Designing a nanobody against a BP74 N-terminal domain-containing protein

The target is a BP74 N-terminal domain-containing protein, possibly just one domain of it, and its site consists mostly of loops.

Target sequence: MATPTRFAFTQPSSPGTEFIIELTDENTIAHARRILSGEEKNEIHVHGRIIKRTQPYNPRFSFHLDPATIRFFEIAIEVCDANMVYVEDHLDEAGGAFLPGGHWCPWDSKLTREVT

Starting nanobody: QVQLVETGGGLVQPGGSLRLSCTASGFDFIAFSMTWYRQAPGKQRELVAVISGGGDSINYTDSVRGRFTISRDNTKNMVYLQMNSLKPEDTAVYYCNVGAFNSWGQGTQVTVSS

Co-folded model of the target and the binder:
């Protein structure tokens, strides 16, 4: 069991906006730190399942990612790719034809910092 | 609503080049990845190249890597496929696609033949 650890990511398609994720798995936290240090260069993009509820650590959005589902990937799955502002603006549609299963895989996502 | 229109196909000799264009309308273009697919006679449609909404992330199927270049212009809502060193195996109808809406263009024919 690891202490919950938070990270921010951005997308070039939505500049200036941070999305905060929480990681609870020791291996996933270590993976995120390797991304930030530059040791991991391939599996660097964020994937997770949307929960349609604001978390205090991610206050700019009406949703967050389920910490248990967060993984990093290299290559997009086009059906789950969308930018964070579009997801917020169309959140009530997520989980149907848009973002089936509530899975979100913003392929241009880039981790930027560990939140202290 | 969502509309995708491919242009730039044609007949070219082996080793030649073509540039395909796709004009997109009816959706927030920058928010989504764009994909080129192709379908040769008697074969299933296959992925060729994909580019992220911001243009930062790109991937290719192995058979075209190093020969084809995908790009996008978010100010013009255009996606491009530069095809160099064309081979007869590249003969196909090429389609532009936005996967989030399962939307396709009508396709443009590329024929590589002597």
């Amino acid at each position: 069991m690891a202490t919950p650890t938070r990270f921010a990511f951005t997308q070039p398609s939505s500049p200036g906006t941070e999305f905060i994720i929480e990681l609870t798995d020791e291996n996933t936290i270590a993976h995120a730190r390797r991304i930030l240090s530059g040791e991991e260069k391939n599996e660097i993009h964020v994937h997770g399942r949307i929960i349609k509820r604001t978390q205090p650590y991610n206050p700019r959005f009406s949703f967050h990612l389920d910490p248990a589902t967060i993984r990093f990937f290299e290559i997009a799955i086009e059906v789950c790719d969308a930018n964070m502002v579009y997801v917020e603006d169309h959140l009530d549609e997520a989980g149907g034809a848009f973002l089936p299963g509530g899975h979100w895989c913003p392929w241009d996502s880039k981790l930027t910092r560990e939140v202290t | 609503q969502v509309q995708l229109v491919e242009t730039g196909g044609g007949l070219v000799q082996p080793g030649g080049s073509l540039r395909l264009s796709c004009t997109a309308s009816g959706f927030d273009f920058i928010a989504f990845s764009m994909t080129w697919y192709r379908q040769a006679p008697g074969k299933q449609r296959e992925l060729v190249a994909v580019i992220s909404g911001g243009g930062d992330s790109i991937n290719y199927t192995d058979s075209v890597r190093g020969r084809f270049t995908i790009s996008r212009d978010n100010t013009k809502n255009m996606v491009y496929l530069q095809m160099n060193s064309l081979k007869p195996e590249d003969t196909a109808v090429y389609y532009c696609n936005v996967g989030a809406f399962n939307s396709w263009g009508q396709g443009t024919q590329v024929t590589v033949s002597s």

Numbering is sequential along each chain, with no antibody scheme. At the start, the binder's CDR1 loop meets target Ser13, Asp81, Ala82, Asn83 and Tyr86, while CDR2 lies around target Pro12 and Trp107. All structures and binding effects described here are computed, and none has been measured. Each mutant is built on and compared with the baseline, the best design so far. Swaps are always in the binder.

1. What does Asp56→Phe + Ser57→Arg + Phe101→Tyr do? In CDR2, Asp56 touches target Pro12 and forms a salt bridge with target Lys110, while Ser57 rests on target Trp107. In CDR3, Phe101 grazes target Tyr86. Prediction: The mutant ranks far lower. It has no reliably modelled position on the target, and no single swap can be blamed.

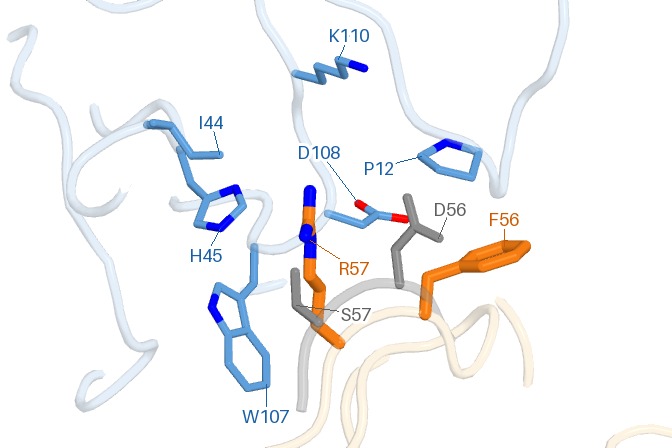
Asp56→Phe and Ser57→Arg are shown with old side chains gray, new ones orange, and target residues, including Pro12, Trp107 and Lys110, blue. Throughout, dashed lines are the polar contacts of just the one model drawn; a bond that most other predictions lack is treated as absent in the text.

2. How does Asn102→Arg fare, at a CDR3 position with no stable target contact? Prediction: It ranks higher and becomes the baseline. Arginine only brushes target Val79 and Pro100, while binder Asp56 leaves target Lys110 and sits near the like-charged target Asp108. These contacts do not readily explain the gain.

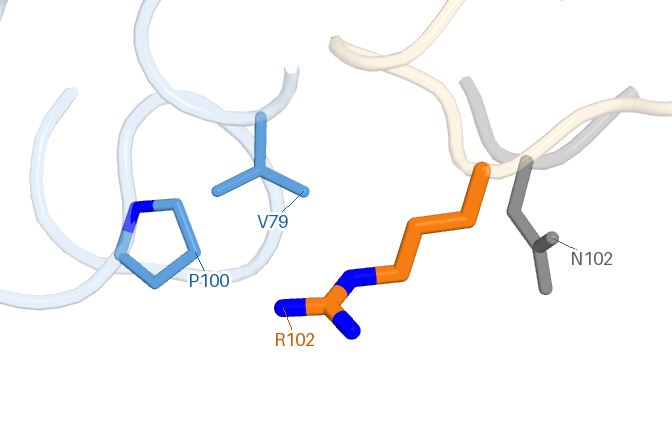
Asn102→Arg is shown with target Val79 and Pro100.

3. Binder Ser57 lies against target Trp107, so what follows from Ser57→Leu? Prediction: The swap is expected to help and is carried forward. Leucine reaches target His45 and Asp108 as well as Trp107. The longer side chain probably covers this patch better, although binder Tyr37 loses a hydrogen bond to target Glu78.

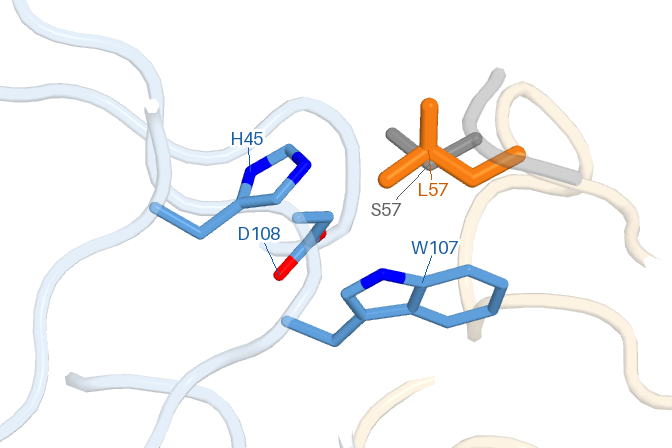
Ser57→Leu appears beside target His45, Trp107 and Asp108.

4. What about Asn59→Trp, where the CDR2 asparagine touches target Ile75? Prediction: This mutant ranks lower. Tryptophan adds contact with target Trp107, but binder Ile30, Ala31 and Leu57 lose their packing against target Ser13, Asn83 and Asp108, respectively. The large ring may nudge the binder out of place.

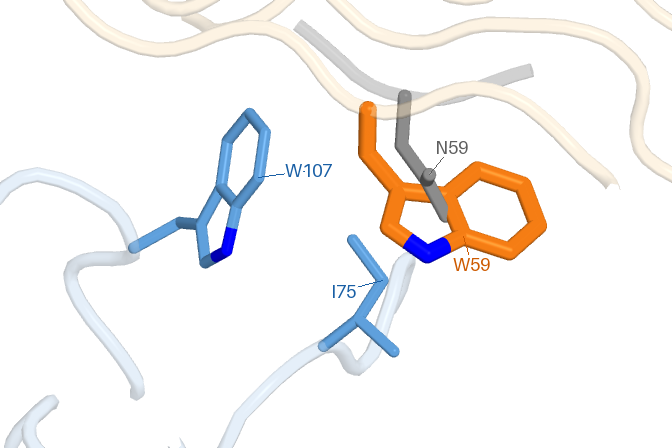
Asn59→Trp is drawn with target Ile75 and Trp107.

5. Binder Asp56 now touches target Pro12 and lies near the negative target Asp108. What does Asp56→Ile do? Prediction: It is expected to hurt badly. Isoleucine keeps the proline contact and removes the like-charge pairing, but binder Ala31 and Phe101 lose packing against target Asn83 and Tyr86. The position may prefer a polar residue, though the local contacts do not explain the drop.

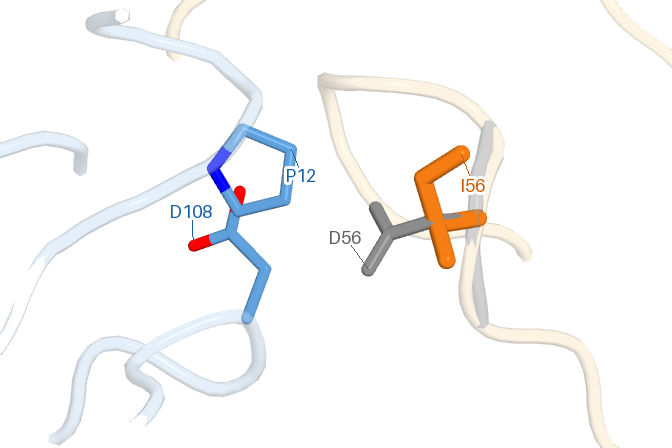
Asp56→Ile is shown near target Pro12 and Asp108.

6. How does Asp28→Thr + Phe29→Ile + Gly54→Ser compare? In CDR1, Asp28 meets target Tyr86 and Phe29 has no lasting contact, while Gly54 in CDR2 skims target Ser13. Prediction: It ranks about level, and the baseline stays. Neither new CDR1 residue holds the target. Ser54 meets target Pro12, and binder Ala100 gains a backbone hydrogen bond with target Glu78, perhaps offsetting packing lost elsewhere.

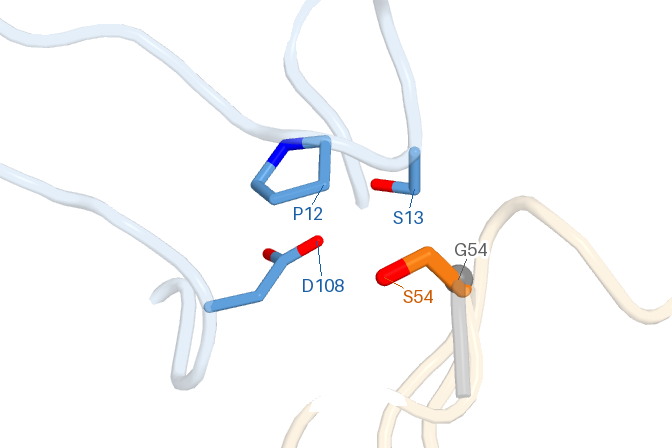
Gly54→Ser appears with target Pro12, Ser13 and Asp108.

7. What happens with Gly54→Phe alone, starting from that same faint contact with target Ser13? Prediction: The mutant ranks far lower. The ring lies against target Pro12 and Ser13, and CDR3 gains contacts, but binder Ile30, Ala31 and Asp56 part from target Ser13, Tyr86 and Pro12. A bulky group here seems to displace its neighbours.

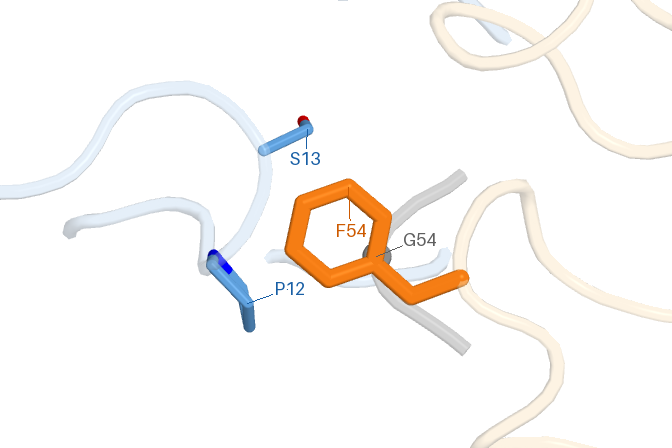
Gly54→Phe is drawn beside target Pro12 and Ser13.

8. Next door, binder Gly53 also just reaches target Ser13. What comes of Gly53→Asn? Prediction: It is expected to hurt. Asparagine settles against that serine, but binder Ile30 loses it, and binder Ser33 loses its backbone hydrogen bond to target Asp81. Despite gains elsewhere, the added side chain may crowd CDR1.

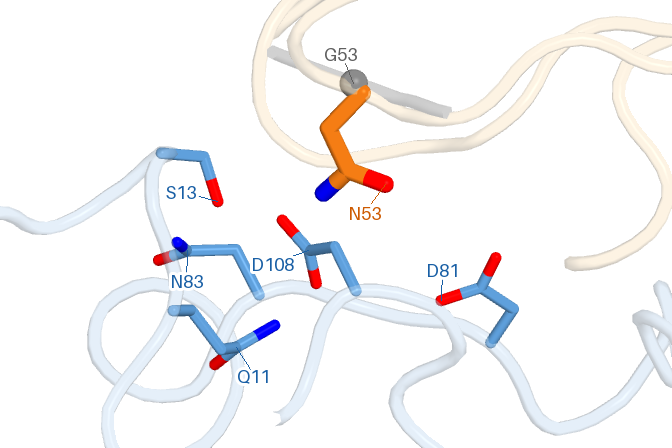
Gly53→Asn is shown among target Ser13, Asp81 and Asn83.

9. What is the effect of Ala31→Pro? This CDR1 alanine touches target Asn83 and Tyr86 and shares a backbone hydrogen bond with the former. Prediction: The mutant ranks far below the baseline. No dependable complex emerges. Proline lacks an amide hydrogen and restricts the backbone, so it plausibly disrupts that pairing.

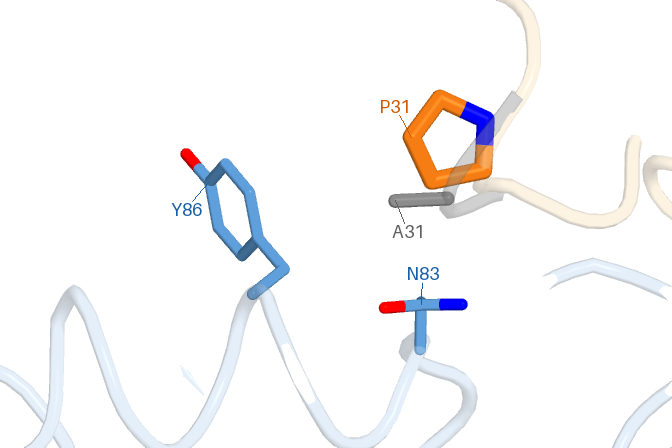
Ala31→Pro appears with target Asn83 and Tyr86.

10. In CDR1, Ser33 hydrogen-bonds to target Asp81 through both backbone and side chain. How does Ser33→Asp fare? Prediction: It is expected to hurt severely. The binder cannot be placed with confidence, probably because a hydrogen-bond donor gives way to a negative charge facing another negative charge.

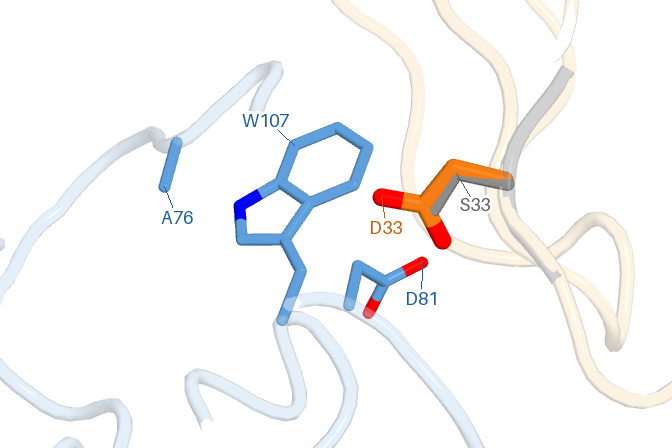
Ser33→Asp is overlaid on the baseline's pose, with target Ala76, Asp81 and Trp107.

11. What does Ala100→Trp do, where the CDR3 alanine lightly touches target Glu78, Val79, Asp81 and Ala97? Prediction: It ranks lower. Tryptophan only grazes target Ala97 and Phe98, while binder Phe101 and Arg102 lose packing against target Tyr86 and Val79. The ring apparently unsettles the loop without finding a pocket.

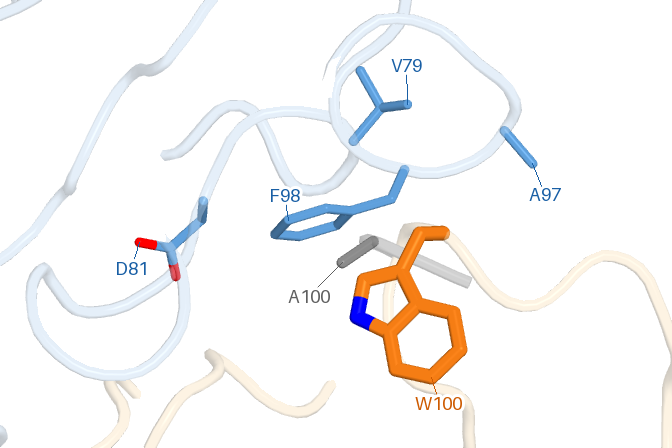
Ala100→Trp is drawn with target Val79, Asp81, Ala97 and Phe98.

12. What about Asp28→Thr + Phe29→Ile + Phe101→Leu? Binder Asp28 and Phe101 both lean on target Tyr86, and Phe29 has no regular target partner. Prediction: This mutant ranks higher, and all three swaps enter the baseline. Leu101 keeps the tyrosine contact, while Thr28 and Ile29 make no steady contact. Comparison with mutant 6 suggests that leucine fits better, but no mutant tests it alone.

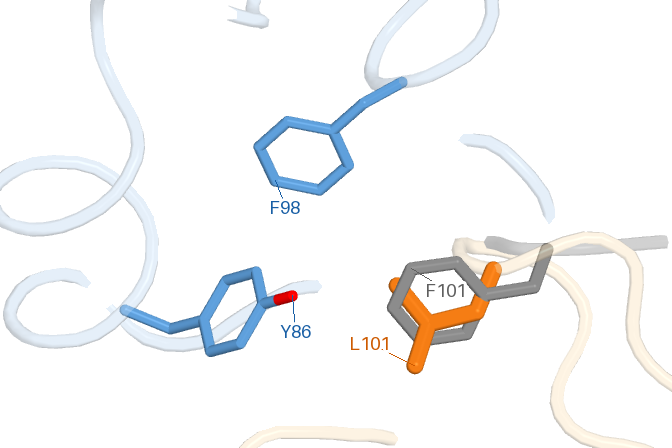
Phe101→Leu is shown beside target Tyr86 and Phe98.

13. In CDR1, Phe32 sits against target Ala82 and Tyr86. What follows from Phe32→Ile? Prediction: The swap is expected to hurt. Isoleucine keeps both partners, but binder Arg102 loses a hydrogen bond to the backbone of target Ala97. A flat ring probably fills this space better than a smaller, branched chain.

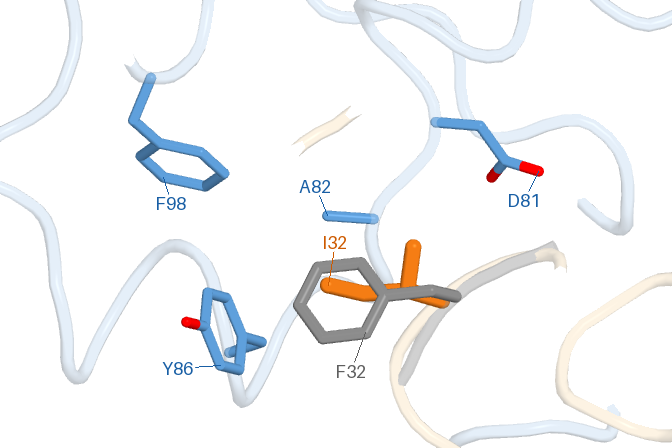
Phe32→Ile appears with target Ala82, Tyr86 and Phe98.

14. How does Phe32→Tyr fare against the same target Ala82 and Tyr86? Prediction: It ranks far lower. Tyrosine keeps both contacts and adds a hydrogen bond to target Tyr86, yet binder Leu101 leaves that residue and binder Arg102 loses its bond to target Ala97. Making room for the hydroxyl may push CDR3 aside.

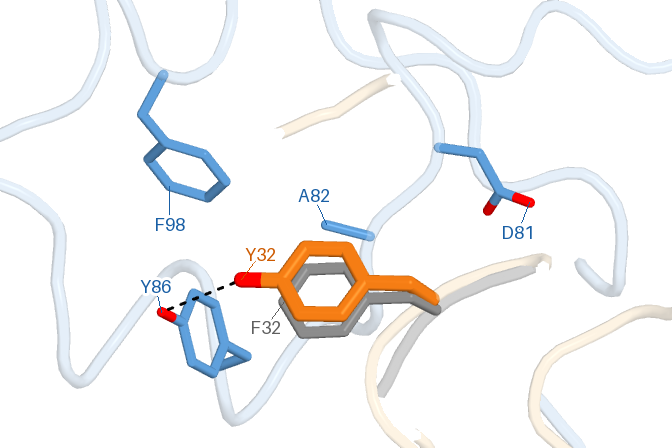
Phe32→Tyr is drawn with target Ala82, Tyr86 and Phe98.

15. Binder Leu57 now covers target Trp107 and Asp108. What does Leu57→Asn do? Prediction: Little change is expected, and leucine stays. Asparagine still lies against target Trp107 and also hydrogen-bonds to its backbone. A polar side chain of similar size can apparently trade some packing for a bond.

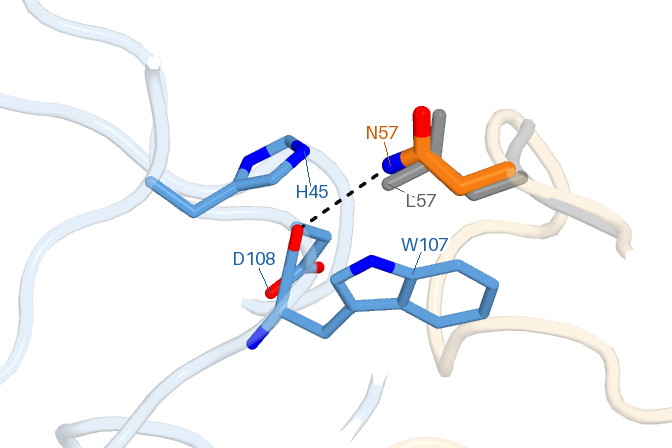
Leu57→Asn is shown with target His45, Trp107 and Asp108.

16. What comes of Gly53→Ile, at the CDR2 glycine that skims target Ser13? Prediction: The mutant ranks much lower. Isoleucine contacts target Ser13, Asp81, Ala82, Asn83 and Asp108, while binder Ile30 and Asp56 lose target Ser13 and Pro12. Wedging a hydrophobic group among mostly polar residues probably costs more than the contacts return.

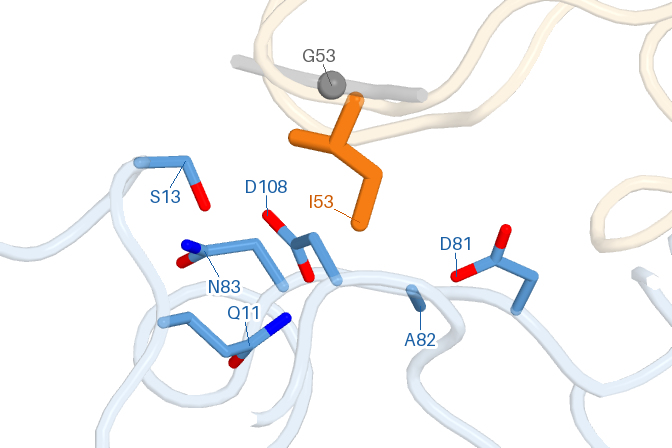
Gly53→Ile appears among target Ser13, Asp81, Ala82, Asn83 and Asp108.

17. How does Thr28→Asp + Ile29→Leu + Leu57→Thr compare? The first two have no persistent target contact, and Leu57 rests on target Trp107 and Asp108. Prediction: Together they are expected to hurt. Positions 28 and 29 stay unengaged, Thr57 retains only the tryptophan, and binder Arg102 loses its bond to target Ala97. Threonine's shorter reach may matter, but its effect is not isolated.

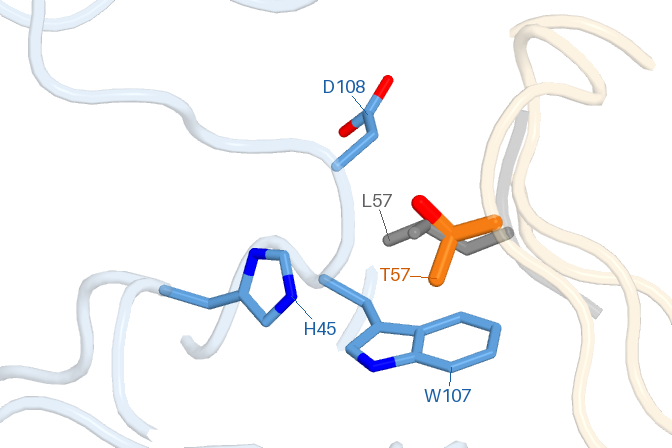
Leu57→Thr is drawn beside target His45, Trp107 and Asp108.

18. What happens with Phe32→Arg, replacing the ring that meets target Ala82 and Tyr86? Prediction: It ranks far lower. No trustworthy binding position is found. A flexible, charged side chain likely suits this hydrophobic patch poorly.

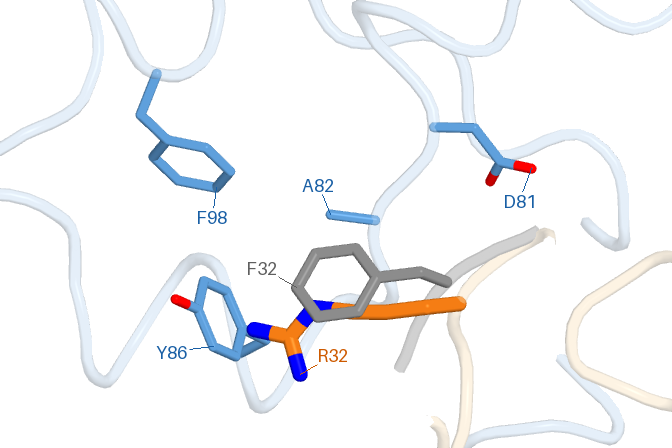
Phe32→Arg is overlaid on the baseline's pose, with target Asp81, Ala82, Tyr86 and Phe98.

The best design is mutant 12, which carries Asp28→Thr + Phe29→Ile + Ser57→Leu + Phe101→Leu + Asn102→Arg. It ranks far higher than the start, and its interface is predicted with confidence.

Final sequence: QVQLVETGGGLVQPGGSLRLSCTASGFTIIAFSMTWYRQAPGKQRELVAVISGGGDLINYTDSVRGRFTISRDNTKNMVYLQMNSLKPEDTAVYYCNVGALRSWGQGTQVTVSS

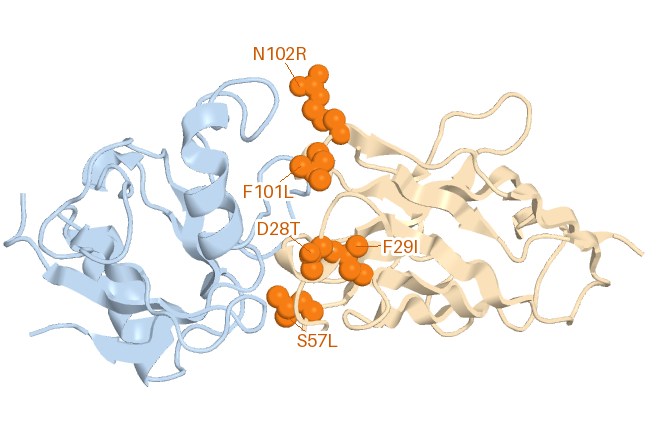
The final complex shows the target in pale blue and the binder in pale orange, with changed side chains as orange spheres.

The predictions favor a binder that preserves its CDR1 core: Ala31 pairing backbones with target Asn83, a plain phenyl ring at 32 against target Ala82 and Tyr86, and Ser33 donating a hydrogen bond to target Asp81. In CDR2, they favor glycine at 53, a small residue at 54, aspartate at 56, and leucine or asparagine at 57 against target Trp107. In the favored CDR3, a small Ala100 pairs backbones with target Glu78, Leu101 meets target Tyr86, and Arg102 bonds to the backbone of target Ala97.

They disfavor proline at 31, isoleucine, tyrosine or arginine at 32, a negative charge at 33, isoleucine at 56, and added bulk at 53, 54, 59 or 100. On this target, a larger side chain often gains its modelled contacts at the expense of those its neighbours already make.